The target is a DUF4365 domain-containing protein from Pseudomonadota.

Target sequence: MSLLSESLVEEWLNRAGYFTIRGVRYGVNEIDLLAVRHTAQGIEARHIEVQISINPISYISPLTKEQSKTLGKNRTSSWTRPSNILEESISAWLDKKFYSRSKEAAREKAWPGLKWSLEFVHGEVRHQAELEAIRANGINTISFFTILSSLCHDPAFAYKGGAGTDIAEMLSYYVWHKESCGSD

Starting minibinder: MSEEKRKQIEAELKNVEIQFDNRKPLLKYFRENPGEHSSNPLSYATYQMLVDKIDELKELKKKLKKLLQ

A model of the two together, with the target as the first chain:
Amino acid sequence: MSLLSESLVEEWLNRAGYFTIRGVRYGVNEIDLLAVRHTAQGIEARHIEVQISINPISYISPLTKEQSKTLGKNRTSSWTRPSNILEESISAWLDKKFYSRSKEAAREKAWPGLKWSLEFVHGEVRHQAELEAIRANGINTISFFTILSSLCHDPAFAYKGGAGTDIAEMLSYYVWHKESCGSD
Amino acid sequence: MSEEKRKQIEAELKNVEIQFDNRKPLLKYFRENPGEHSSNPLSYATYQMLVDKIDELKELKKKLKKLLQ
């Protein structure tokens, strides 16, 4: 499931002229995507993490193990979090997704000397304050639906034949349905 | 072929050329800085992926140009 969504994000990046690097691992932590593009202003470098759920979830960041134990709540509980609890769970999530030593080392080893912008591709967001807090920590955000919509309206993507053609038609139907139903 | 299909192929060719042109300066960087990248397995793997992608884009460009003739 996540591999298909990562592949579509990669396709979108490639069509925007980025060279994408997948499978970058250092220890147990794997980076979802790195994207690099030469511009007149230098080399643009993006670290992109993708978290898409087929089923709706309440929060992007799960409660920490300590919070779950202390509060007596499942890590994915829909319980409305006080701001201090939310800030702590977001901090733990940021460390895992972007700021772990292993991911920082992996980025540096894959292409030394670049300054990486940090980006998060998200699905449906139930708590906008969570997404705003992620952005306040210096993470750019974009909805996966925006990426799908961009691909579906690109005539170059429509050419892609075989399994790609079937996928493009299915994506166009899905995007049309979501837009008609007022998703968000 | 239909006019709609021709326009799709022309759009893909233009996009393939953008992808190719944006990757060429990155390849130049690696070739001009071999010491920094050749001794680091992850950086060397990055270089090899770049070369492979450029070769794929060259072949795709040839195929698309053939379809338009």

Every structure and every effect on binding described here is a computed prediction, not a measurement.

The first candidate is N15→W/T46→F/M49→Y. In the starting design, our initial reference, binder N15 hydrogen-bonds to the backbone of target R15. On helix 2, T46 and M49 lie against target F19 and I21, with T46 also touching W111 and bonding to the A110 backbone. Predicted binding is much weaker. The binder can no longer be placed reliably; three aromatic rings may overfill the interface, though none can be singled out.

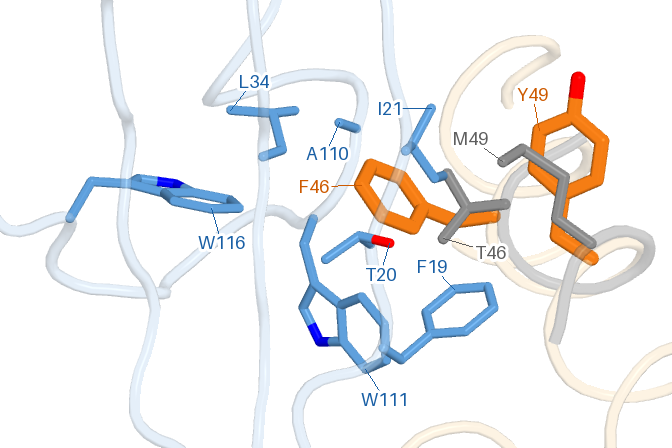
T46→F/M49→Y, with old side chains gray, new ones orange and target residues, including F19, I21 and W111, blue. Each close-up shows one of several predicted models, with close polar atoms joined by dashes; the description keeps to bonds found in a majority of the models.

L64→D puts a carboxylate where a helix 2 leucine rests on target Y159. The calculation disfavors it. The aspartate hydrogen-bonds to Y159, while binder T46 loses target F19. Probably the new bond does not repay the lost nonpolar contact and the cost of desolvating a charge.

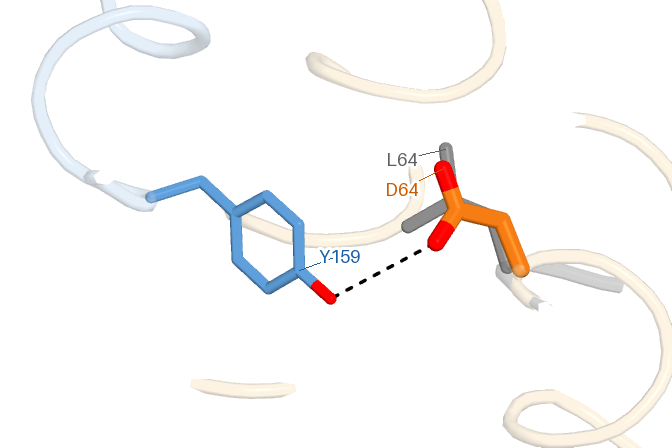
L64→D beside target Y159.

In E12→M/N40→P/S43→A, the original glutamate forms a salt bridge with target R15 and touches A156 and Y159, while binder N40 and S43 both hydrogen-bond to the target's K109 backbone. This is expected to be a far weaker binder. Neither M12 nor P40 holds a contact, and A43 only grazes K109. Binder residues 5, 8 and 9 leave target Y159 as N22 finds target R37 and H38, suggesting that helix 1 shifts once these polar attachments go together.

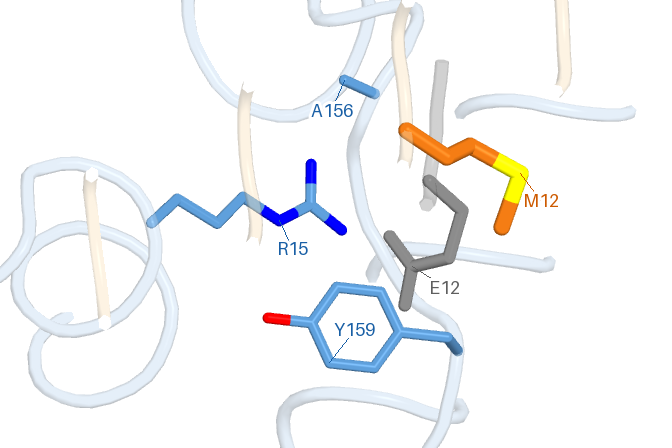
E12→M with target R15, A156 and Y159.

Q8→N/Q19→R/P25→A runs along helix 1, where Q8 touches target A158 and Y159, Q19 meets target N14, and P25 meets target H38. Predicted binding is stronger, and this becomes the reference. N8 makes only glancing contact, A25 keeps H38, and R19 keeps N14 despite lying near the like charge of target R15. Elsewhere, contacts are both gained and lost, offering no clear explanation. Replacing proline may steady the helix, but that mutation is not tested alone.

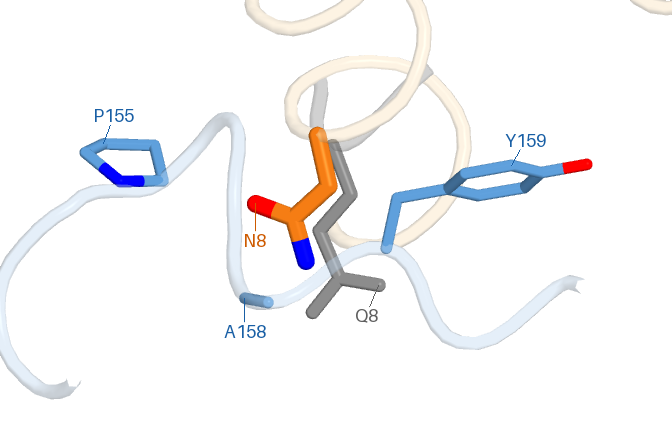
Q8→N near target P155, A158 and Y159.

Next comes N22→E/L26→Y/L42→F. Binder N22 only brushes the target, whereas L26 nestles among target F19, V36, R37, H38 and W111, and L42 lies on target V24, Y26 and K109. The combination is strongly disfavored by the calculation. No dependable binding geometry emerges, so crowding at the leucine sites and an unwelcome charge at 22 remain guesses.

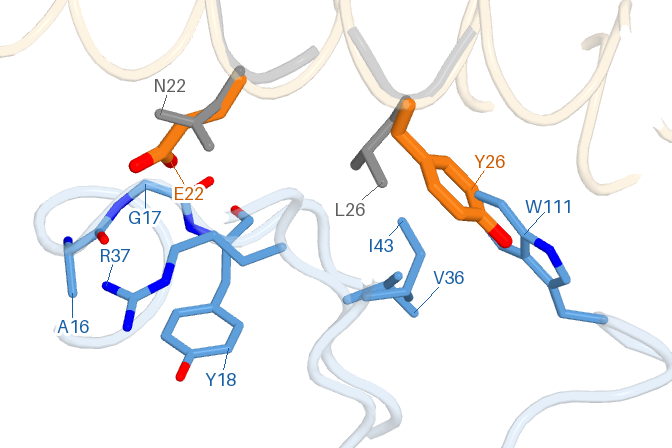
L26→Y and N22→E laid onto the reference pose, near target G17, V36, R37, I43 and W111.

I9→A/I18→F trims an isoleucine that touches target Y159 and enlarges one with no steady partner. The calculation favors the pair, and both mutations carry forward. A9 still reaches Y159, F18 now covers target A16 and G17, and binder H37 picks up target P112. Alanine and glycine leave backbone exposed for a flat ring to rest on, a plausible source of the gain, although A9 may contribute.

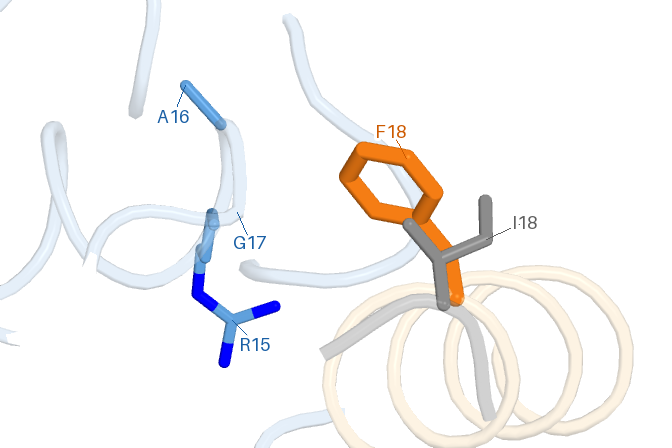
I18→F with target R15, A16 and G17.

A11→F enlarges a side chain facing target P155 and A156. Predicted binding is essentially unchanged, so the reference keeps alanine. The ring touches the same loop residues, suggesting that a methyl group already collects what this spot offers.

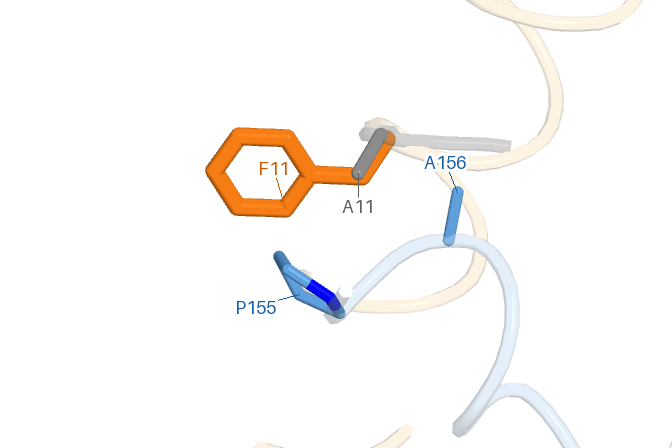
A11→F beside target P155 and A156.

R19→F/S43→P replaces the arginine against target N14 and the serine bonded to the target's K109 backbone. The result is expected to be a much weaker binder. The new phenylalanine touches target N14, R15 and Y159, while binder N8 and A9 lose Y159, and P43 meets target P112 instead of K109. The binder appears to have shifted. Proline has neither an amide hydrogen nor a hydroxyl to donate, but either mutation could be responsible.

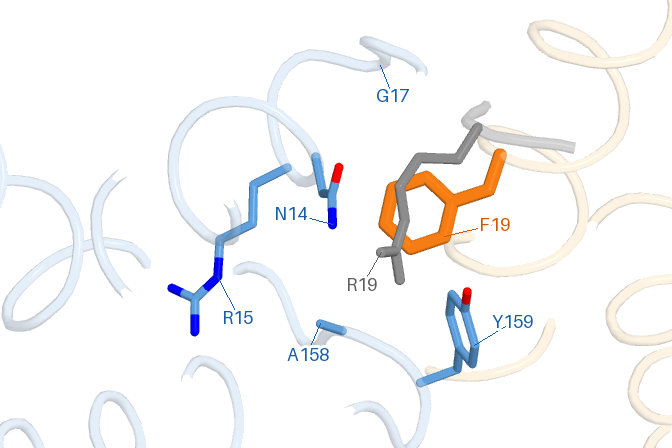
R19→F among target N14, R15 and Y159.

E12→A/H37→K removes the glutamate paired with target R15 and changes the loop histidine lying on target P112. Predicted binding is weaker. A12 still touches target A156 and Y159 but cannot form the salt bridge, K37 finds no steady partner, and binder S43 loses its main-chain bond to target K109. The missing bridge is a likely cause, as it may be with methionine at 12, though a cost from the lysine cannot be excluded.

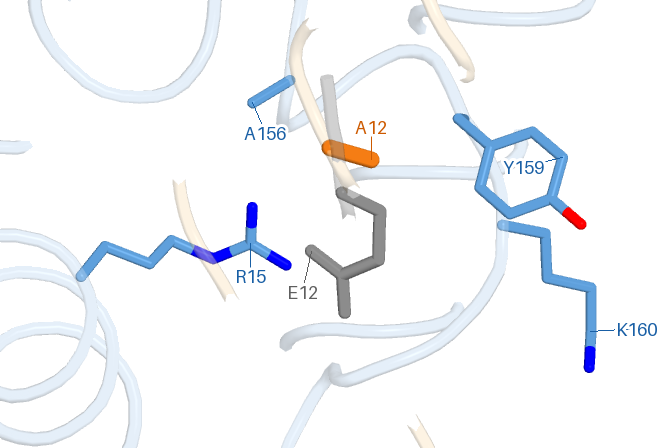
E12→A with target R15, A156, Y159 and K160.

In N40→Y/K63→Q, the asparagine being replaced bonds to the target's K109 backbone, and the lysine has no stable target contact. The calculation is about indifferent, and the reference stands. Y40 settles on target P112, while binder L42 loses its contact with K109 and S43 its main-chain bond there. Either the new packing compensates, or those interactions matter less than they appear to.

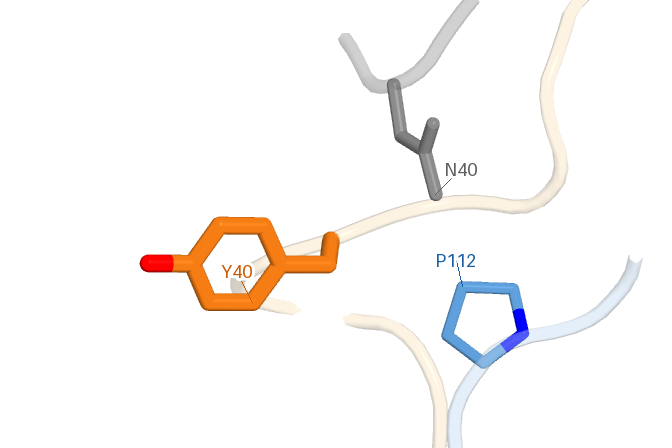
N40→Y by target P112, with the old binder laid onto the new pose.

F30→M/L50→F exchanges the hydrophobic residues that meet target W111 and F19, respectively. Predicted binding stays about level, and neither mutation is kept. Each new side chain retains its partner, so both sites seem to accept more than one nonpolar shape.

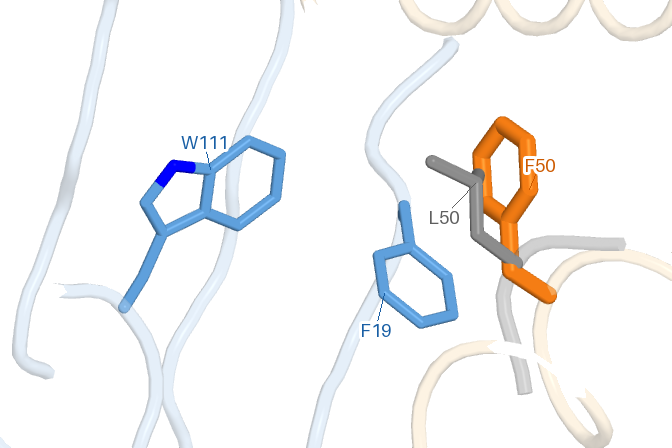
L50→F with target F19 and W111.

R23→N shortens a helix 1 side chain that lies on target F19 and hydrogen-bonds to the backbone of target G17 and Y18. This candidate is expected to be a stronger binder and becomes the reference. Yet N23 scarcely reaches F19 and those bonds are gone, although binder N22 regains a contact with G17. The contacts do not really explain the gain; perhaps ordering and desolvating the long arginine cost more than its bonds return.

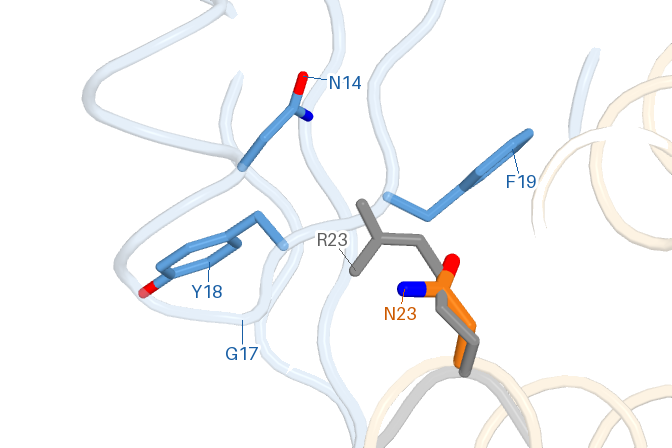
R23→N near target N14, G17, Y18 and F19.

H37→L/M49→V alters the histidine, now against target W111, and the methionine spanning target F19 and I21. The calculation shows no real preference, leaving the reference in place. L37 makes no lasting contact, and V49 keeps only F19, while binder L26 gains target R37 and H38. The histidine's contact seems dispensable, which points further toward E12 in the earlier E12→A/H37→K result.

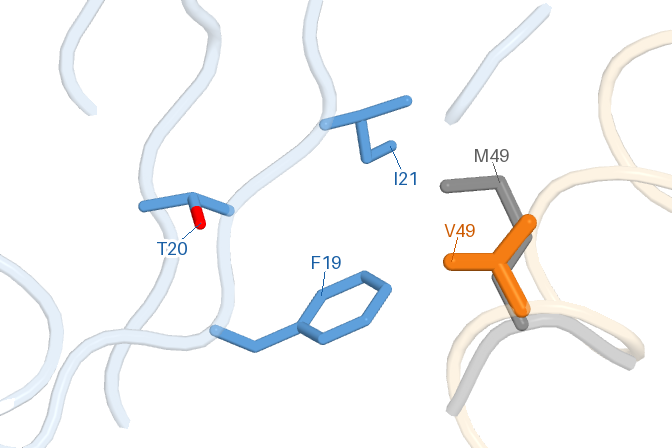
M49→V beside target F19, T20 and I21.

E12→D/L26→F/H37→F changes the partner of target R15, the leucine among target F19, V36 and W111, and the histidine on W111. Predicted binding is far weaker. D12 gives up the salt bridge and bonds to the backbone of target K160 and G161, while nearby binder residues lose target P155 and Y159. F26 trades target F19 for I43, and F37 has no steady contact. Aspartate may be too short and the ring at 26 too bulky, but their effects cannot be separated.

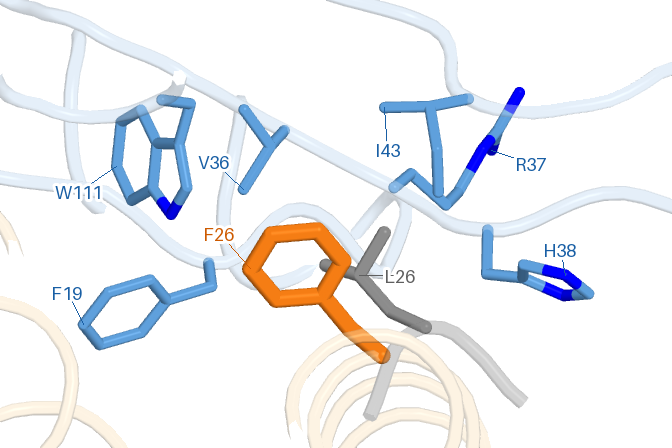
L26→F among target F19, V36, I43 and W111.

K5→E reverses the charge of a helix 1 residue that only skims target Y159. Predicted binding hardly moves, and lysine is retained. The glutamate is equally peripheral, presumably too far out for its charge to matter.

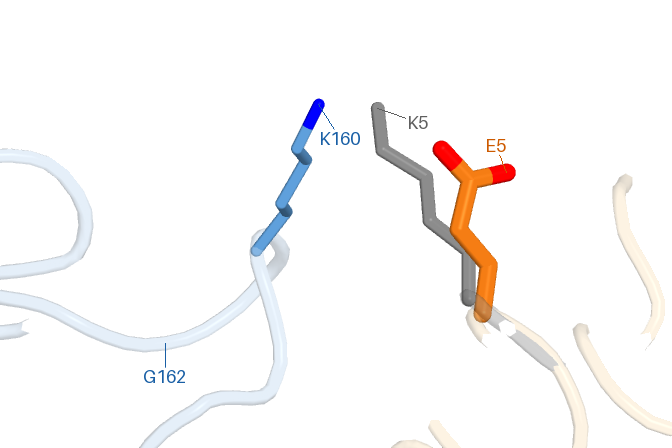
K5→E near target K160 and G162.

The best design overall carries Q8→N/I9→A/I18→F/Q19→R/R23→N/P25→A. Its interface is confidently modelled, and it is expected to be a much stronger binder than the start.

Final sequence: MSEEKRKNAEAELKNVEFRFDNNKALLKYFRENPGEHSSNPLSYATYQMLVDKIDELKELKKKLKKLLQ

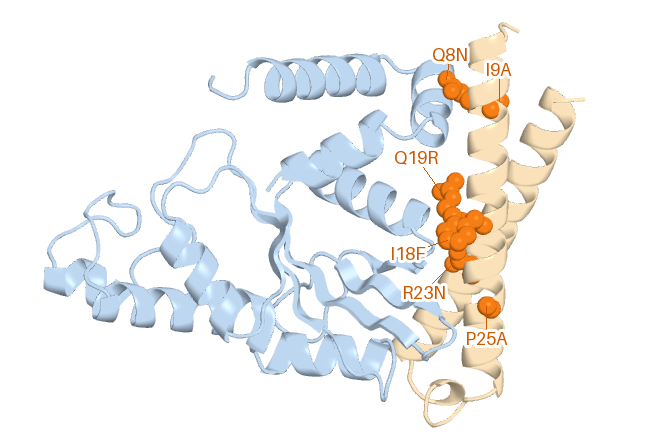
The final complex, with the target pale blue, the binder pale orange and side chains that differ from the start as orange spheres.

The predictions favor a binder that covers two nonpolar regions of this target. The surface around target F19, I21, V36 and W111 takes binder L26, Y29, F30, T46, M49 and L50, with some freedom of hydrophobic shape at 30, 49 and 50. The target loop from P155 to Y159 takes alanines at binder 9 and 11 and prefers leucine to aspartate at 64. Glutamate at binder 12, paired with target R15, looks worth keeping: every candidate replacing it is disfavored, though always with other mutations present.

Along helix 1, the calculation prefers asparagine to arginine at 23, the only gain traced to a single mutation. Phenylalanine at 18, over target A16 and G17, and alanine at 25 each belong to a favored combination. Binder N40, S43 and T46 hydrogen-bond to the target backbone at K109 and A110, although tyrosine is tolerated at 40. The combinations to avoid are those that put an aromatic ring at 26, replace S43, or load several large rings onto positions already in contact.